Designing a small helical binder for Cas2

The target was Cas2, a CRISPR-associated endoribonuclease from the Bacteroidota/Chlorobiota group. The site spanned several beta strands bearing aromatic and aliphatic side chains, an acidic patch at their edge, and neighbouring loops and helices.

Target sequence: MIVWVLYDIENDRARTKVSKFCQQAGLSRVQYSVFLGTIDAHRRDTLALQVEEVIDADKDKVYILPMSKDEVREAVCLGQALDEKLVTDQVQSLFF

The starting binder had 83 residues in three helices: SIEKIREQIFTLAINFLSGARKADGSESLEDLEKLRKSGKTALSLLEKFMFVMGYEQEGSYRRLANDLKSRIAKVERLVREAQ

Predicted starting complex, target first:
Amino acid sequence: MIVWVLYDIENDRARTKVSKFCQQAGLSRVQYSVFLGTIDAHRRDTLALQVEEVIDADKDKVYILPMSKDEVREAVCLGQALDEKLVTDQVQSLFF
Amino acid sequence: SIEKIREQIFTLAINFLSGARKADGSESLEDLEKLRKSGKTALSLLEKFMFVMGYEQEGSYRRLANDLKSRIAKVERLVREAQ
């Protein structure tokens, strides 16, 4: 399955460990604290357990978000519901 | 591309969550208002994405959306206190 992993982790050592767990699971970093890739259900469950052992469950947030492999259908549906240019402009305006 | 938009939505969401976690009322009103806007934008885009893709009942997406709502409420309180 394709997954996105997002995290907000306060402790630097724990955050470094989680990034290494993501890489060891075969995921690729696409942004700071954002990973993307294909894993099977066993590797996903292992990743979740590894993360739980090192984060502070009260303060830290980690999300493993499933995604369909059908990129063409997803691109058409998302384009119809979200104006790609409008979304890009909204995101860019927020960073500056 | 649409792939870049998905990455931008998720990046905006996690950056807002981090900024809202760190916020403690020492920020300027201008910075708090920018933070609030970024959180509301992230939630709006995430919810549209979840609707289009059929993830409205998926537990991990719902948890992300709920955490955004919680952190937005925190930032809104800080804005009110700074006024």

All structures and effects on binding described here came from computation, and none was measured. Each round made substitutions in the working design, meaning the best binder so far, and was compared with it.

Round 1 tried R21→Y + S60→L. In the binder's first helix, R21 formed salt bridges with target D8 and E10, while S60, in the third, hydrogen-bonded to the backbone of target I64. Predicted binding was far weaker than for the starting design. The variant could not be placed reliably on the target. Lost charge pairing or crowding by leucine could have been responsible.

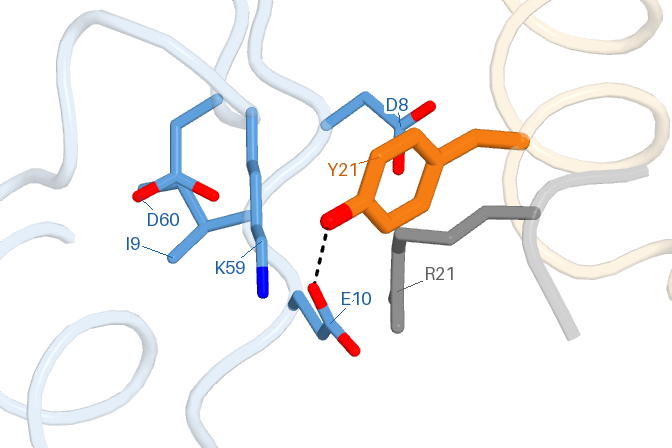
R21→Y near target D8, E10 and K59, with the old side chain gray, the new one orange and target residues blue. Only one of the repeated predictions is pictured each time, with dashes for its possible hydrogen bonds; the discussion ignores those that don't recur across predictions.

Round 2 tried K48→M + Y61→T. K48, in the second helix, touched target L82. Y61, in the third, lay against target L65 and P66 and hydrogen-bonded to the latter's backbone. The pair was predicted to hinder binding severely, and no dependable bound arrangement emerged. Threonine probably could not match tyrosine's reach, though its effect was not isolated.

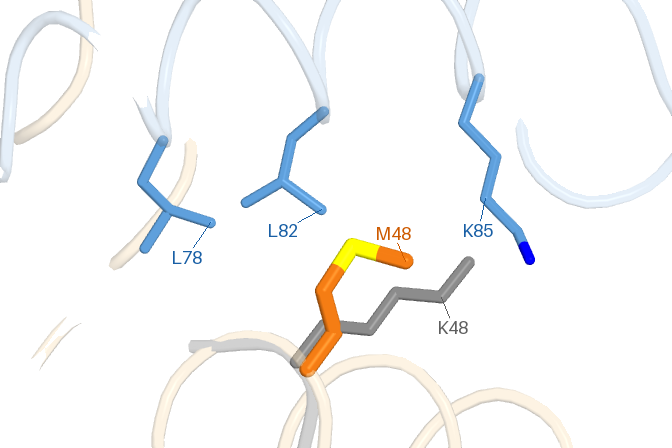
K48→M beside target L78, L82 and K85.

Round 3 tried R21→K + S60→A, again replacing the binder's partners for target D8, E10 and the I64 backbone. The computed verdict was improved binding, and both substitutions were carried forward. K21 kept the salt bridges and added a hydrogen bond to the backbone of target K59, while A60 only grazed target Y63 through P66. The serine's hydrogen bond thus seemed dispensable. Unlike round 1, this pair preserved both a positive charge and a small side chain, which may explain the difference.

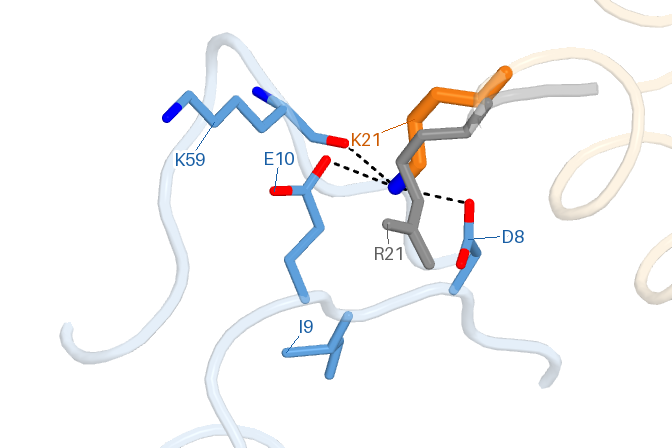
R21→K beside target D8, E10 and K59.

Round 4 tried E3→Y + K21→R. E3, early in the first helix, scarcely reached target W4, and K21 paired with the acidic patch. In silico, affinity improved, and this became the working design. Y3 rested against target W4, L36 and M67, while R21 held both salt bridges without the bond to target K59. Binder R71 also regained a salt bridge to target D8. An aromatic ring plausibly suited the hydrophobic surface better than glutamate, although arginine may have contributed.

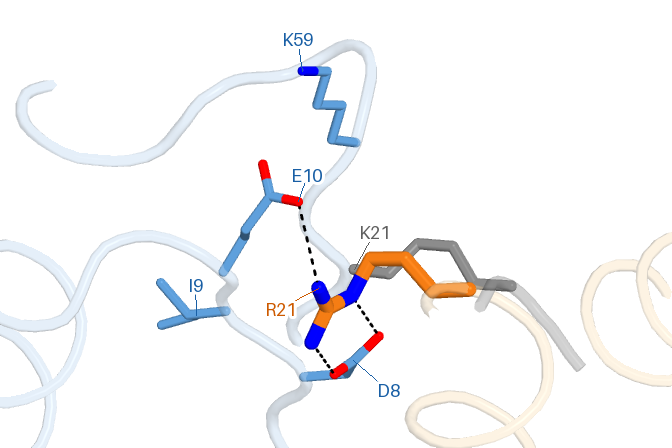
K21→R beside target D8, E10 and K59.

Round 5 tried K4→S + S38→M. K4, in the first helix, brushed target E84, and S38, in the second, brushed target L94. In a word, the prediction was worse. M38 made fuller contact with L94, S4 stayed marginal, and binder R71 lost a hydrogen bond to the backbone of target K59. Removing a positive charge near E84 may have mattered, but the contacts gave no clear explanation.

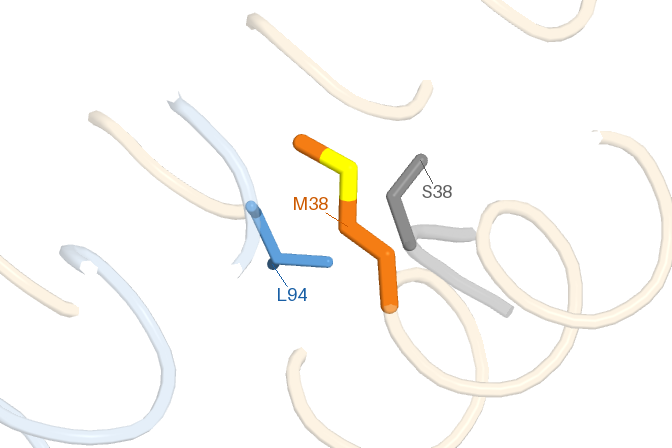
S38→M beside target L94.

Round 6 tried Y3→L + T41→I. Y3 covered target W4, L36 and M67, and T41, in the second helix, touched target L94. Modelled binding suffered. I41 still met L94, but L3 reached only M67. The smaller hydrophobic footprint was a plausible cause, though isoleucine could have shared the blame.

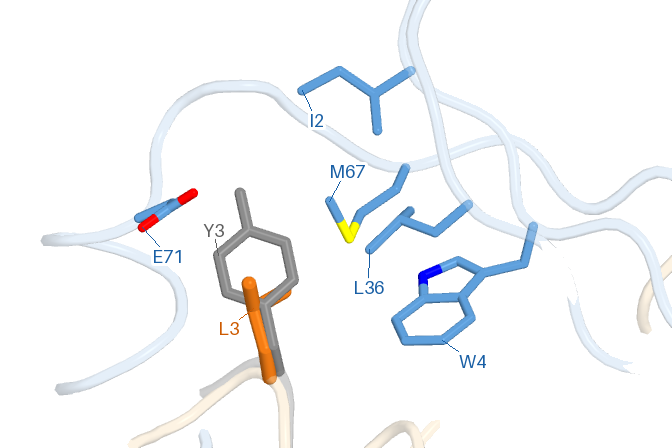
Y3→L among target W4, L36 and M67.

Round 7 tried K48→R + E58→I. K48 now only skimmed target L82, and E58, in the loop before the third helix, leaned on target P66. Predicted binding strength seemed level with the working design, which was retained. R48 remained at the fringe near target A81 and L82, and I58 kept the proline contact, suggesting that this contact needed no charge.

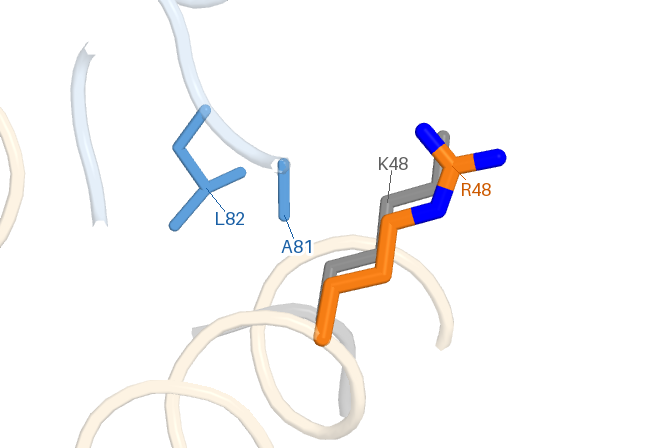
K48→R beside target A81 and L82.

Round 8 tried T41→I + L45→Q in the second helix, where the old residues touched target L94 and V87, respectively. The combination was expected to hinder binding. I41 shifted to target L86 and Q90, Q45 met target D83 and V87, and binder L12 gained contacts nearby. A polar amide may have suited V87 poorly. However, T41→I had now appeared in two losing pairs and could itself have been costly.

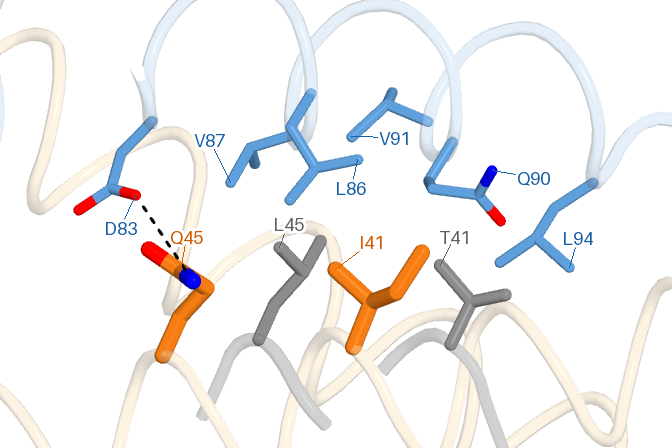
T41→I + L45→Q near target D83, L86, V87, Q90 and L94.

Round 9 tried S38→D + R71→K. S38 sat at the edge of target L94, while R71, in the third helix, formed a salt bridge with target D8 and a hydrogen bond to the target's K59 backbone. The verdict on predicted binding was that it worsened. Neither new residue held a consistent contact. Lysine kept the charge, so arginine's reach and branched hydrogen-bonding group may have mattered, as may placing aspartate near a leucine.

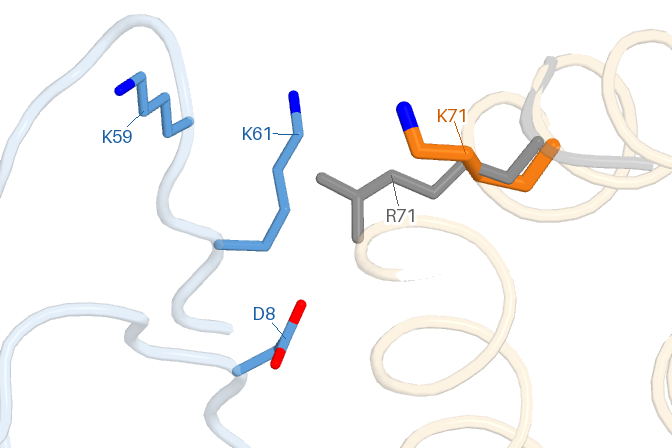
R71→K near target D8, K59 and K61.

Round 10 tried R21→V + F49→L. R21 bridged target D8 and E10, and F49, in the second helix, lay against target L82. Computed affinity declined. Both replacements made only glancing contact, and binder R71 also lost its links to target D8 and K59. As in round 1, removing the charge at binder position 21 was a likely cost, here alongside looser hydrophobic packing.

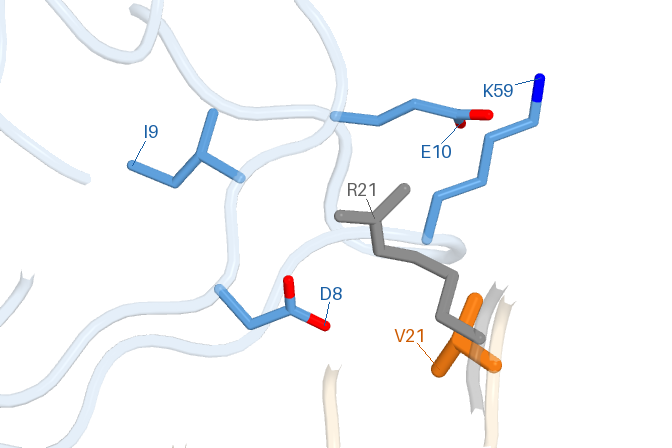
R21→V near target D8, E10 and K59.

Round 11 tried T11→I + M53→Y. T11, in the first helix, touched target Q31, and M53, late in the second, touched target E74. The prediction was best summed up as neutral, and neither was kept. I11 still met Q31, while Y53 reached target E71 and hydrogen-bonded to E74. Binder E7 lost its hydrogen bond to Q31, so gains and losses may have cancelled.

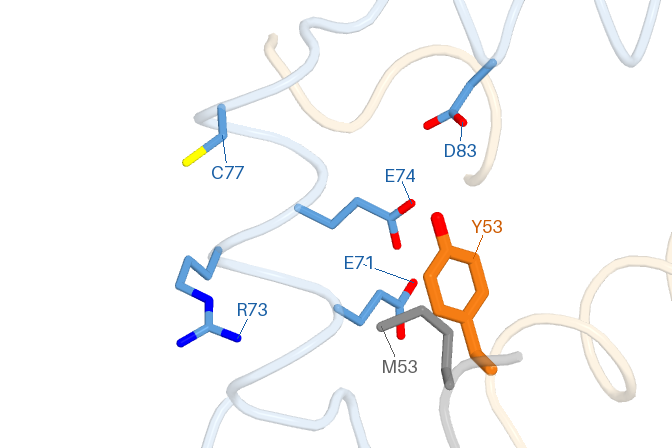
M53→Y near target E71, R73 and E74.

Round 12 tried R6→A + E58→D. R6, in the first helix, lay across target W4 and M67, and E58 touched target P66. Modelled binding improved, and both entered the working design. The shorter side chains preserved those contacts. Binder I2 and M53 gained contact with target M67, while binder Y3 exchanged target W4 and L36 for target I2. Trimming the arginine may have let its neighbours settle around the methionine, though neither substitution was tested alone.

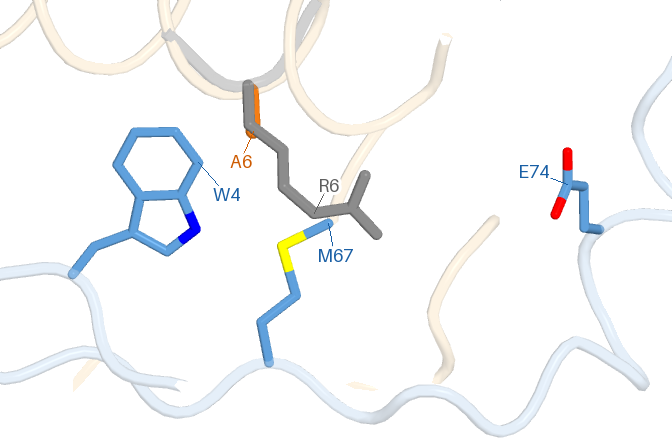
R6→A beside target W4, M67 and E74.

Round 13 tried D58→S + L64→F. D58 touched target P66, and L64, in the third helix, touched target Y63. Expected binding strength was about equal to that of the working design, which stayed in place. F64 extended across target L6, Y63 and L65, but S58 had no lasting contact. The ring's extra coverage may have offset the loosened loop.

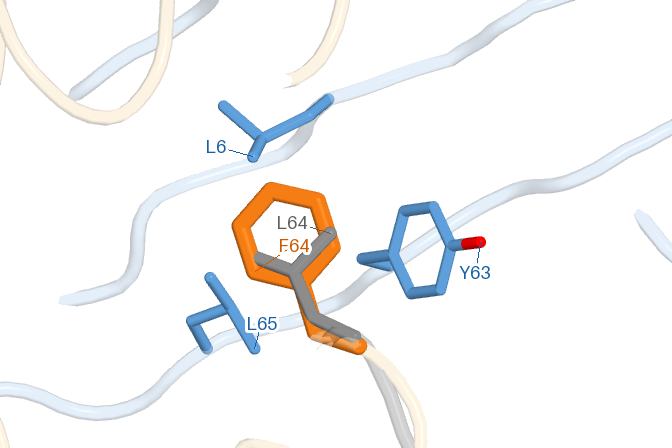
L64→F among target L6, Y63 and L65.

Round 14 tried L17→H + D58→W. L17, in the first helix, rested on target Y63, and D58 on target P66. The pair was binding-neutral in the prediction and was not adopted. H17 added a hydrogen bond to Y63 and W58 kept the proline contact, but binder R71 lost its salt bridge to target D8, possibly trading one polar interaction for another.

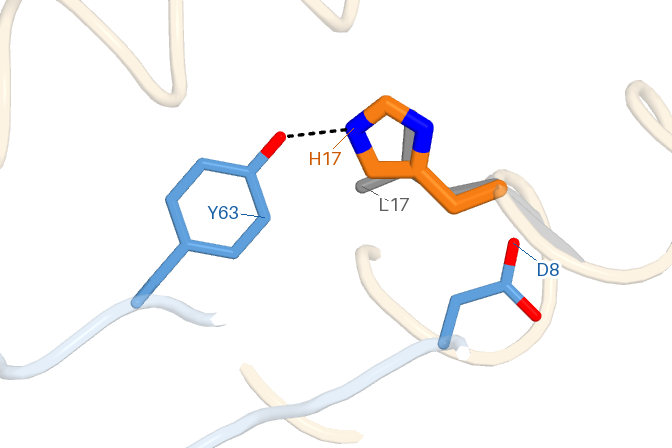
L17→H beside target D8 and Y63.

Round 15 tried E7→T + F10→M in the first helix. E7 touched target W4 and V30 and hydrogen-bonded to target Q31, while F10 sat among target W4, L6 and L65. The computed verdict was steady binding, so the working design stood. T7 retained only W4, whereas M10 kept all of phenylalanine's partners. Methionine apparently filled the same hydrophobic space, but it was unclear why losing the glutamate contacts carried no net cost.

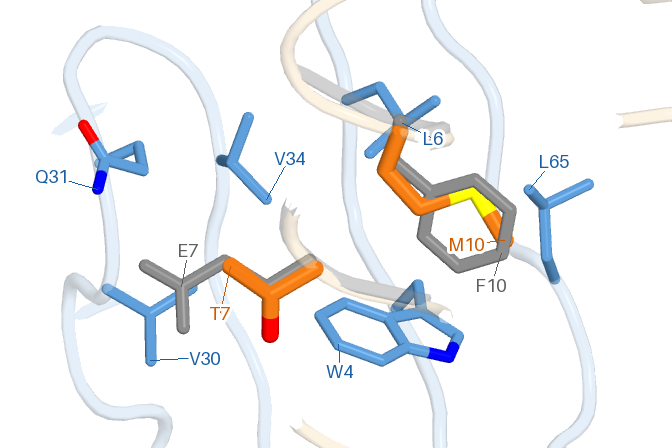
E7→T + F10→M near target W4, L6, V30, Q31 and L65.

Round 16 tried Q8→L + L45→W. Both old residues touched target V87, and Q8, in the first helix, also hydrogen-bonded to target T88. In silico, affinity was on par with the working design, and the pair was set aside. L8 gave up that bond but reached target V91 and F95. W45 spread to target L82 and L86 and hydrogen-bonded to target Q90. The contacts did not explain why this broader coverage brought no gain.

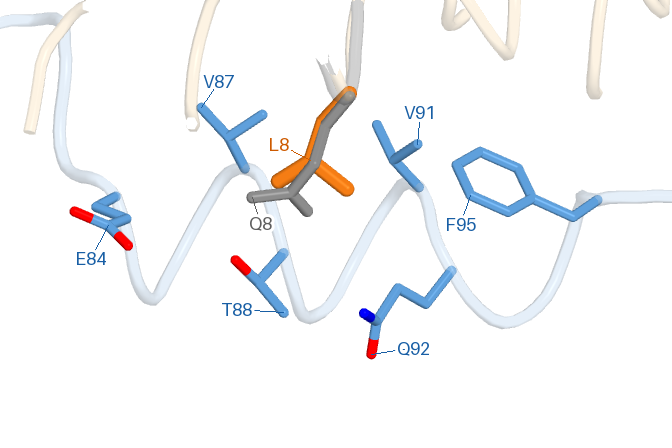
Q8→L near target V87, T88, V91 and F95.

The best design overall came from round 12 and was predicted to bind far better than the start, with a confidently modelled interface. It carried E3→Y + R6→A + E58→D + S60→A, position 21 having returned to arginine.

Final sequence: SIYKIAEQIFTLAINFLSGARKADGSESLEDLEKLRKSGKTALSLLEKFMFVMGYEQDGAYRRLANDLKSRIAKVERLVREAQ

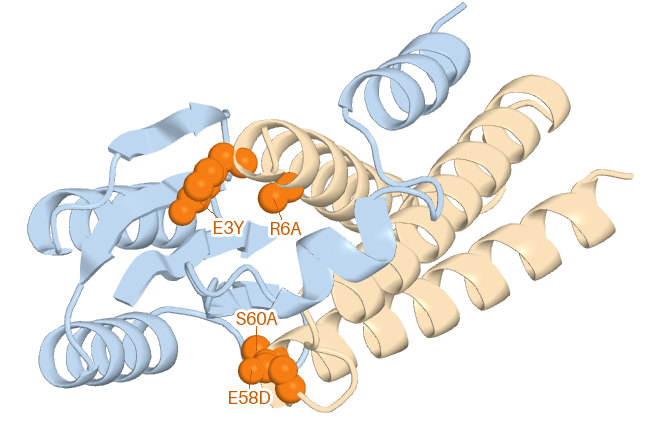
The whole final complex, with the target pale blue, the binder pale orange and side chains that differ from the start as orange spheres.

Taken together, the predictions favored a binder with positive charge facing target D8 and E10: arginine or lysine at position 21, and arginine at 71. They favored hydrophobic cover for target W4, L6, Y63 and L65, supplied by binder F10, I14, L17 and L64, with Y61 hydrogen-bonding to the target's P66 backbone. Methionine at 10, histidine at 17 and phenylalanine at 64 were tolerated. Around target M67, the preferred binder combined an aromatic residue at 3 with a small one at 6. It also kept position 60 small and 45 hydrophobic, while 58 accepted varied side chains.

The predictions argued against uncharged residues at binder position 21, shorter ones at 61 or 71, bulk at 60, glutamine at 45 and isoleucine at 41, though each was tested only as part of a pair. Added contact with the target's V87 to F95 stretch brought no predicted benefit in the combinations tried.